# Interface swaps in an antibody Fv against a Rap guanine nucleotide exchange factor

The starting design is a 227-residue antibody Fv that sits on a mostly helical face of the N-terminal Ras-GEF domain of *Caenorhabditis elegans* Rap guanine nucleotide exchange factor 1. All structures and binding outcomes here are computed, not measured.

Target: CGYSVMAGKAEKILEYVLETRIDALGDDISELDVFVEDFILTHDAFMPDNTVCNFLKSYYFRTPYRATRDSITDSCTEEVRCKRRVVQFVYVWCSLLRVNFFLNPVTNSFVEELFCHVIDDRKRLGGMEDILTRIGSIR

Starting design: VH: QVQLVQSGAEVKKPGASVKVSCKAFGYTGKYLEIHWVRQAPGQGLEWVGWITIQIDWIRYAQKFQGRVTMTRDTSISTAYMELSRLRSDDTAVYYCARGNVKLKFAFDSWGQGTMVTVSS VL: DIQMTQSPSSVSASVGDRVTIACQASQYISSYLNWYQQRPGKAPQLLIYAASRLYSGVPSRFSGSGSGTDFTLTINSLQPEDFATYYCQQNKRLPYTFGGGTKLEIK

In silico complex, binder last:
Amino acid sequence: CGYSVMAGKAEKILEYVLETRIDALGDDISELDVFVEDFILTHDAFMPDNTVCNFLKSYYFRTPYRATRDSITDSCTEEVRCKRRVVQFVYVWCSLLRVNFFLNPVTNSFVEELFCHVIDDRKRLGGMEDILTRIGSIR
Amino acid sequence: QVQLVQSGAEVKKPGASVKVSCKAFGYTGKYLEIHWVRQAPGQGLEWVGWITIQIDWIRYAQKFQGRVTMTRDTSISTAYMELSRLRSDDTAVYYCARGNVKLKFAFDSWGQGTMVTVSS
Amino acid sequence: DIQMTQSPSSVSASVGDRVTIACQASQYISSYLNWYQQRPGKAPQLLIYAASRLYSGVPSRFSGSGSGTDFTLTINSLQPEDFATYYCQQNKRLPYTFGGGTKLEIK
């Protein structure tokens, strides 16, 4: 139906944002480009918060052995990169919305859940220290 | 290593439309950001808009909103820019350029340019 | 829109000279500032991205500096192939905008 088609398109846009704009963003939030800000401030018109959080959770747990021309690389490095993208996106999301992010039970609960996943994954994956620091700073 | 090849020069009358193509070669990334920039004779550079081919994410400069349409054909790695209701001051070379995510989206590959001449 | 002001609009110089081109943004753009070289009849080519990062294959005599609103392109020891027009460009906010250009001519 039309609702399902809209959700699919929105997920493609969020995936693009994660893999380009978020992936290119370093530690300095003042370097945030206009497209990430635009998505975060307008997404509720076409992608409810719970849908965003569900997609982010799915993306966080990707194990990218699936072939693309650019992603035939070490699978452990790519797995951690997906996790970093999600945590960085949430960091930016929280930074833009401030207290409103935490007053929303959906997004607030998601941060707590994500923090637990990062803790668990740190026990089995190298390269998670920067991610743990970032999610911890959100709380 | 990305090469952008554009369609040939066009001569148009006022009120007509023009559609310029930009085909990418040697591209290996998941996403291809194509920007359109024009340059009137003897003048500077003016950004027209942007399309990311794989997801049809499109942004136009407000000056061109309503007259420009950017489309794409992912199967042949080609972006298109169509400008309608042409005026004499639309006479320019139209370039496509790739925004490179690894270079903070700087334009590291440019097409050769397409001259569009609008004259009565 | 963010206005990009380049100075000078033209400069005459000799091979071996050092040339400095200034670019000023009307609003804060952090390091989202790129420099392009355009030879007559050719498409622009990237020289510097992110204000100060030298693009691969560009000679080390080119350098960029600045952050925020004030930026500089410096060419040390001009070569004959450097006589061209230079443009700065901001890519922080839409619409992306270019400076008016600086034409570098042989004296």

Numbering is sequential along each chain. Binder residues are marked VH or VL, and unmarked residues are the target's.

VH Glu33 hydrogen-bonds to Tyr16 and forms a salt bridge with Arg21, while VH Trp50 packs against both and against Phe35. VH Phe105 covers Thr20, Arg21 and Ala24, and VL meets the acidic loop from Glu31 to Asp33. Each variant is built on the baseline, the best design so far, and its swaps carry forward only where stated.

## VH Glu33Met + Trp50Phe + Phe105Glu

Compared with the baseline, this variant probably loses predicted affinity. VH Met33 gives up the polar bonds to Tyr16 and Arg21, and VH Phe50 touches only Phe35. VH Glu105 gains a salt bridge to Arg21, apparently without making up the difference.

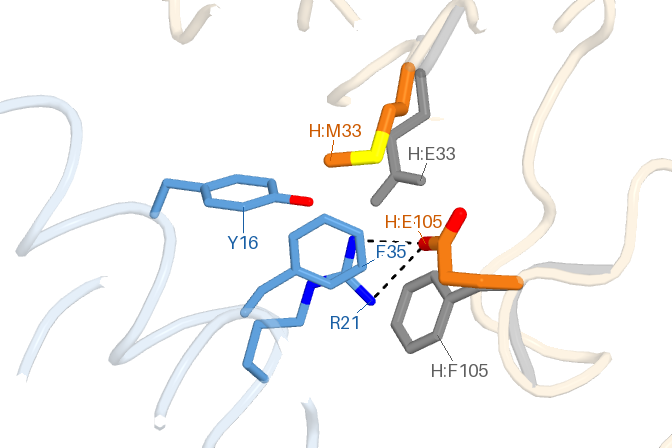
VH Phe105Glu and Glu33Met near Tyr16, Arg21 and Phe35, with the old binder overlaid on the new pose (old side chains gray, new orange, target blue). Each close-up shows one of several predicted models, with close polar atoms joined by dashes; only those that persist from model to model count as bonds in the text.

## VH Thr52Ile + VL Lys92Arg

According to the prediction, this variant binds about as well as the baseline. VH Ile52 loses threonine's hydrogen bond to Tyr16 but still packs against it, suggesting that the hydroxyl is dispensable. VL Arg92 keeps lysine's bond to the Leu32 backbone but not to that of Ser30.

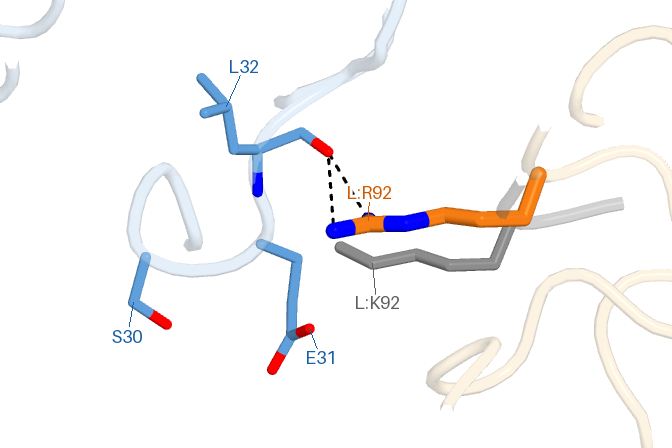
VL Lys92Arg beside target Ser30, Glu31 and Leu32.

## VH Glu33Val + VL Lys92Tyr

In modelled binding, the baseline has a large advantage over this variant. No reliable pose emerges, so the new contacts are unknown. Valine cannot reproduce the acid's bonds to Tyr16 and Arg21, a plausible cause, although the VL swap may contribute.

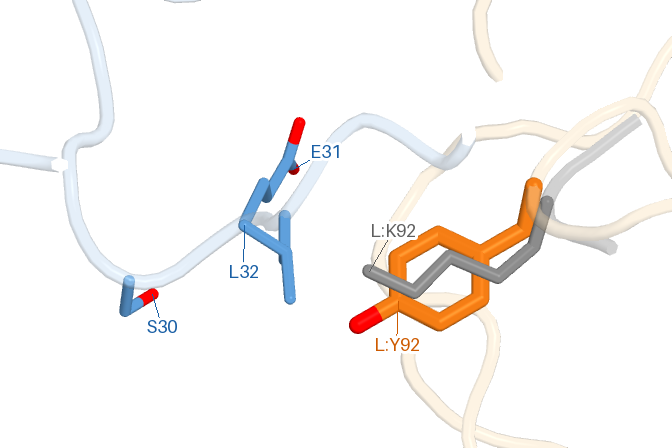
VL Lys92Tyr with target Ser30, Glu31 and Leu32.

## VH Val101Pro + VH Phe105Asn + VL Ser31Asn

With these swaps in place, the binder is expected to bind much as before. VH Pro101 retains the Thr20 contact, and VL Asn31 makes no lasting contact. VH Asn105 trades aromatic packing for hydrogen bonds to Arg21 and target Asp33, so this site appears to accept a polar group.

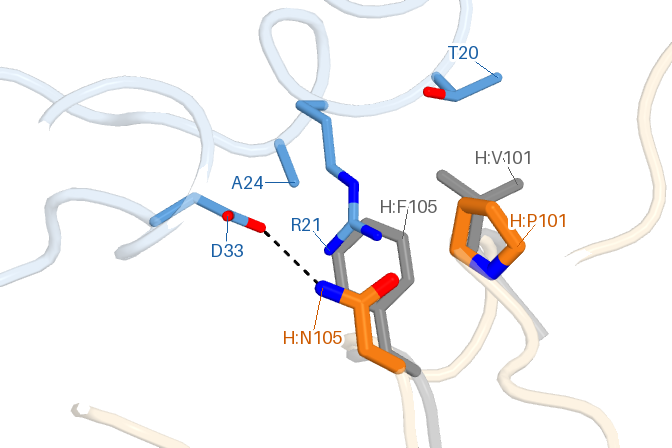
VH Phe105Asn and Val101Pro near target Thr20, Arg21, Ala24 and Asp33.

## VL Lys92Arg

Relative to the baseline, this swap alone leaves predicted affinity essentially unchanged. Arginine again keeps only the Leu32 backbone bond, suggesting that the bond to target Ser30 matters little.

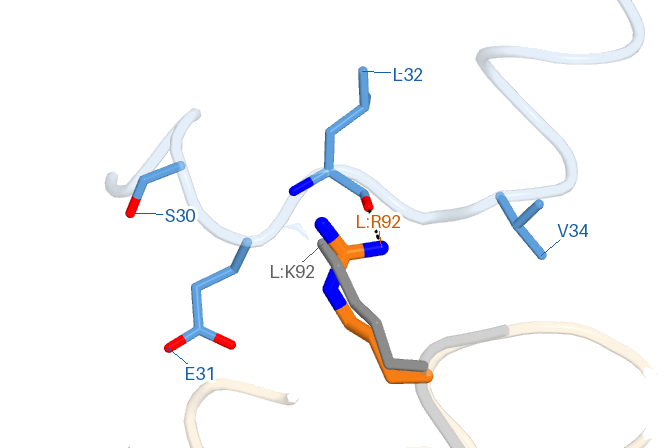
VL Lys92Arg beside target Ser30, Glu31, Leu32 and Val34.

## VH Glu33Met + Phe105Arg

The prediction has this variant binding far worse than the baseline. Its pose is too uncertain to assign contacts. Removing the acid that pairs with Arg21 while adding a positive charge nearby is likely to be electrostatically costly.

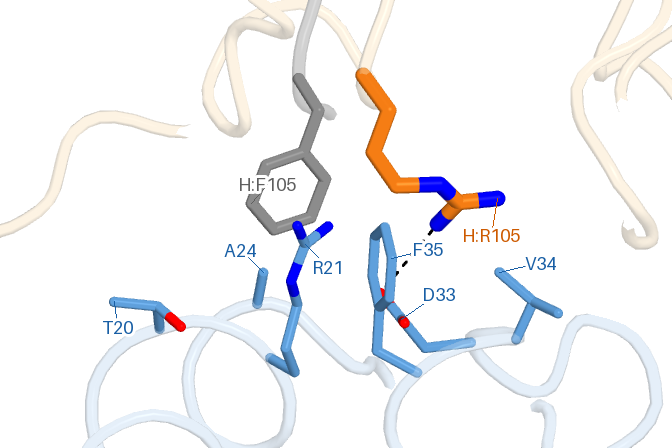
VH Phe105Arg with target Thr20, Arg21, Ala24 and Asp33.

## VH Glu33Asp + Phe105Asp

Against the baseline, the advantage in computed binding goes to the variant. The shorter VH Asp33 keeps the bonds to Tyr16 and Arg21, and VH Asp105 replaces phenylalanine's packing with a second salt bridge to Arg21. This pairing may outweigh the repulsion between VH Asp105 and nearby target Asp33, though neither swap is tested alone. Both enter the baseline.

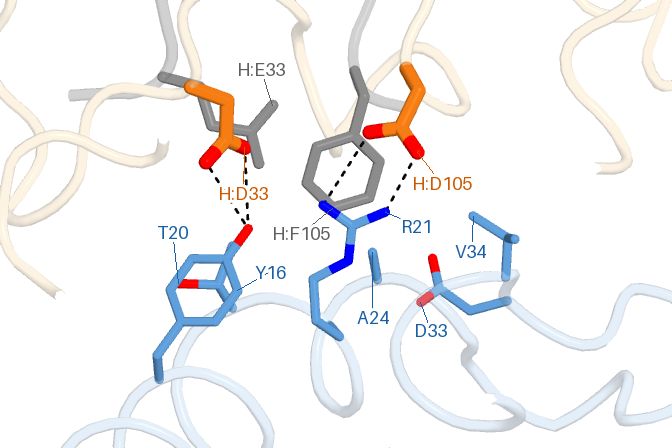
VH Phe105Asp and Glu33Asp around target Tyr16, Arg21 and Asp33.

## VH Asp33Phe + VH Trp50Val + VL Lys92Val

Once these swaps are made, the binder is predicted to bind far more loosely. VH Phe33 packs against Tyr16 and Phe35 but cannot pair with Arg21, and VH Val50 loses tryptophan's contacts with Arg21, Val34 and Phe35. Packing between VL Val92 and Leu32 seems poor compensation.

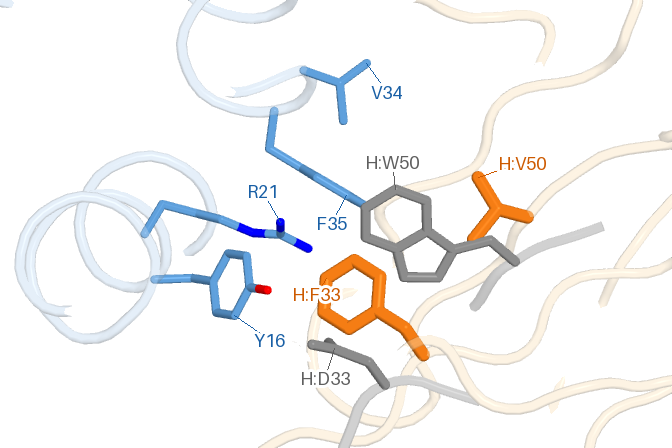
VH Asp33Phe and Trp50Val near Tyr16, Arg21, Val34 and Phe35.

## VH Lys104Asn + VH Asp105Glu + VL Tyr32Asn

This variant shows a loss of predicted affinity relative to the baseline. VH Glu105 preserves the Arg21 salt bridge, while VH Asn104 loses a glancing contact with Glu31. VL Asn32 hydrogen-bonds to Glu31 but lacks tyrosine's packing and its backbone bonds to Glu31 and Leu32. A weaker hold on the loop is one possible explanation.

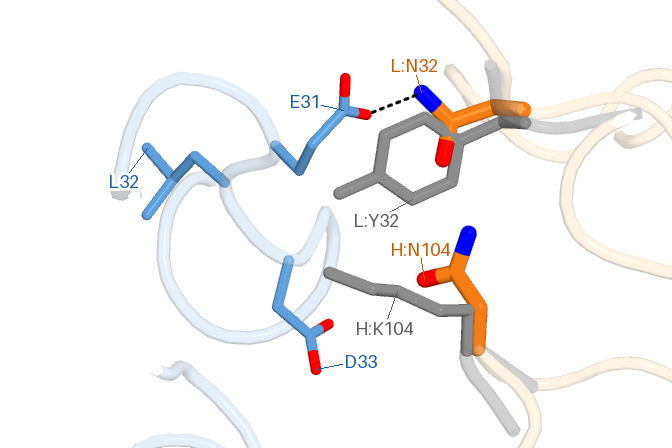
VL Tyr32Asn and VH Lys104Asn beside target Glu31, Leu32 and Asp33.

## VH Ile58Gln + VL Tyr32Arg + VL Lys92Arg

As modelled, this variant binds better than the baseline. VL Arg32 exchanges backbone hydrogen bonds for a salt bridge with Glu31, and VL Arg92 reaches Glu37, where lysine only grazed Leu32 and Val34. VH position 58 has no stable contact before or after. Charge complementarity plausibly explains the gain, although VL Lys92Arg alone was neutral on the earlier baseline. All three swaps carry forward.

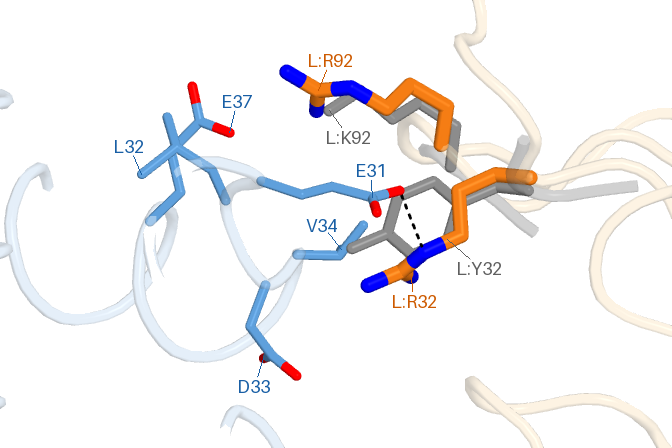
VL Tyr32Arg and Lys92Arg near Glu31, Leu32, Val34 and Glu37.

## VH Trp57Ile + VL Arg92Ile

In predicted binding, variant and baseline roughly tie. VH Ile57 retains the packing against Ile13 and Phe35 and adds Lys9. VL Ile92 gives up the Glu37 salt bridge, which is thus either a minor contribution or offset elsewhere.

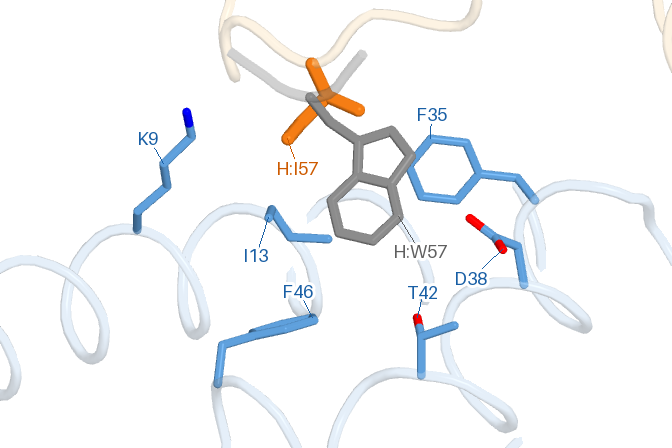
VH Trp57Ile beside Lys9, Ile13 and Phe35.

## VH Val101Glu + VL Arg32Ile

With this pair installed, the binder is expected to hold the target more loosely. VH Glu101 still packs against Thr20 and Arg21 and adds Ala24, but forms no salt bridge. VL Ile32 loses the bridge to Glu31 and only brushes the loop. Either the unpaired acid or the lost loop contact could be responsible.

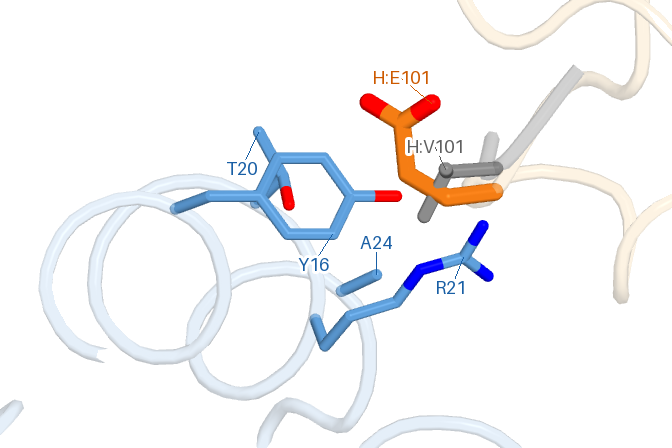
VH Val101Glu near Tyr16, Thr20, Arg21 and Ala24.

## VH Tyr31Val + Thr52Val + Trp57Gln

Compared with the baseline, this variant shows no clear change in computed affinity. VH Val31 abandons Tyr16 and Glu19 for Thr20, and VH Gln57 keeps Ile13 but loses Phe35. VH Val52 touches Phe35 as well as Tyr16, so gains and losses may cancel.

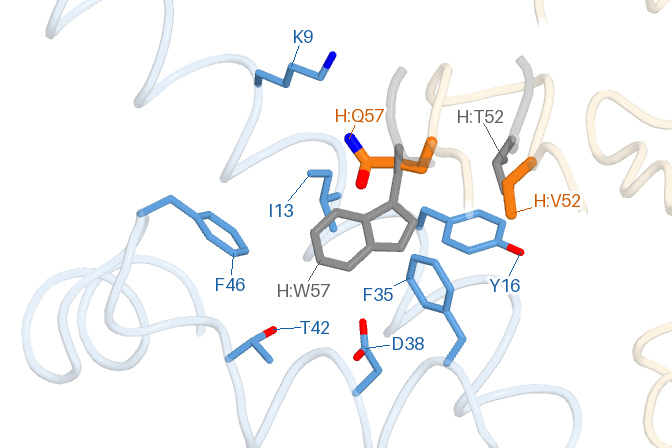
VH Trp57Gln and Thr52Val near Ile13, Tyr16 and Phe35.

## VH Thr52Val

According to the prediction, this single swap gives better binding than the baseline. Both side chains pack against Tyr16, so the contacts alone do not explain the gain. Threonine's hydrogen bond is already absent in this baseline, and replacing an idle hydroxyl with a methyl may lower the cost of burial. The swap joins the baseline.

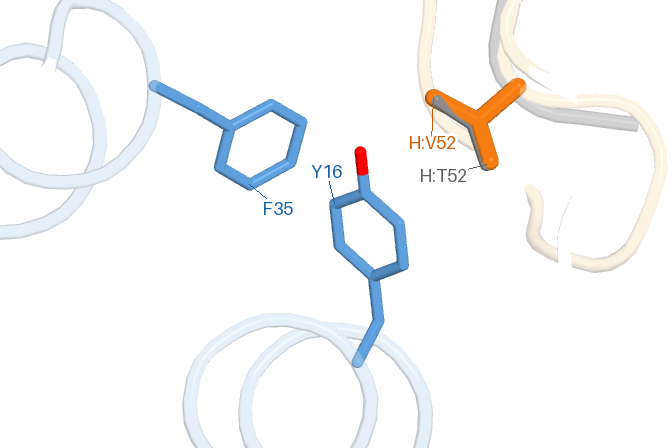
VH Thr52Val beside Tyr16 and Phe35.

## VH Asp56Tyr + VH Val101Trp + VL Arg32Trp

Modelled binding is about even between this variant and the baseline. VH Tyr56 keeps the packing against Lys9 without the salt bridge, and VH Trp101 touches Thr20 and Ala24 but no longer Arg21. VL Trp32 spreads across target Glu31, Leu32 and Asp33, which may compensate for its lost Glu31 bridge.

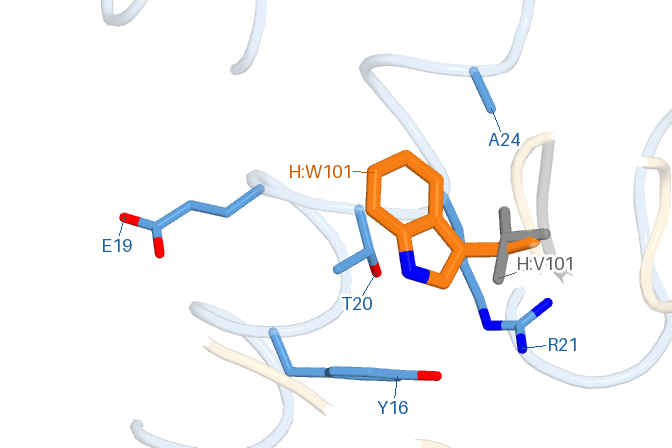
VH Val101Trp near Thr20, Arg21 and Ala24.

## VL Tyr96Phe

After this swap, the binder is predicted to bind much as before. Either ring packs against Val34, suggesting that the hydroxyl adds little.

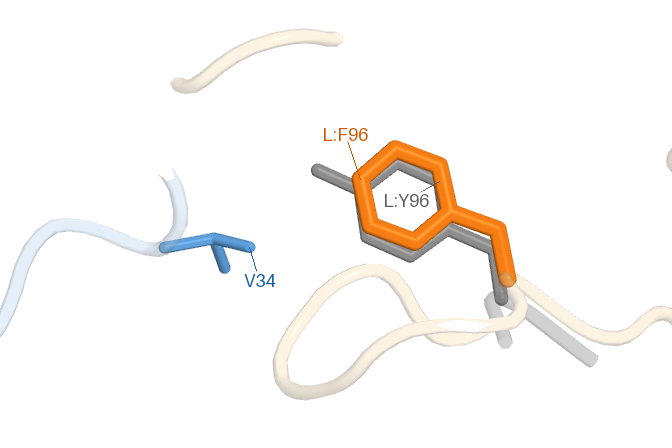
VL Tyr96Phe beside Val34.

## The resulting design and the target's preferences

The best design overall carries VH Glu33Asp + Thr52Val + Ile58Gln + Phe105Asp and VL Tyr32Arg + Lys92Arg. It is predicted to bind far better than the start, through a confidently modelled interface.

Final design: VH: QVQLVQSGAEVKKPGASVKVSCKAFGYTGKYLDIHWVRQAPGQGLEWVGWIVIQIDWQRYAQKFQGRVTMTRDTSISTAYMELSRLRSDDTAVYYCARGNVKLKDAFDSWGQGTMVTVSS VL: DIQMTQSPSSVSASVGDRVTIACQASQYISSRLNWYQQRPGKAPQLLIYAASRLYSGVPSRFSGSGSGTDFTLTINSLQPEDFATYYCQQNRRLPYTFGGGTKLEIK

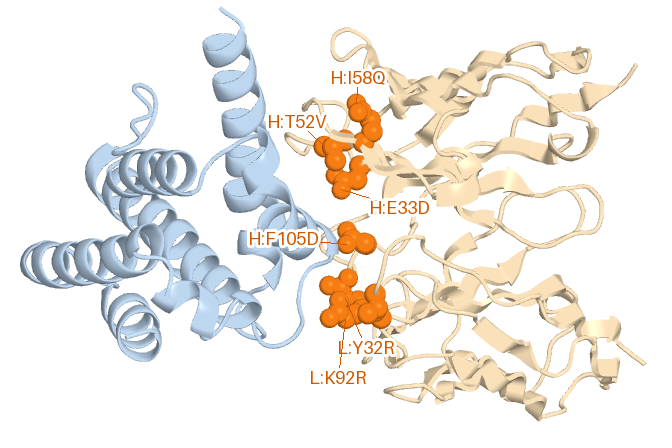
The final complex, with the target pale blue, the binder pale orange and side chains that differ from the start as orange spheres.

The predictions favor short acids at VH 33 and 105, both pairing with Arg21. Around them they favor nonpolar packing: valine at VH 52 against Tyr16, tryptophan at VH 50 against Arg21 and Phe35, and an uncharged residue at VH 101 against Thr20. At the acidic loop they favor a large side chain at VL 32, either arginine pairing with Glu31 or possibly a broad aromatic. VH 57 and VL 92 appear more permissive, and VL 96 accepts either tyrosine or phenylalanine.

The clearest thing to avoid is a nonpolar residue at VH 33, since every variant with one is predicted to be probably or far worse, though always alongside other swaps. With the same caveat, the predictions disfavor a positive charge at VH 105, an acid at VH 101, and smaller side chains at VH 50 or VL 32.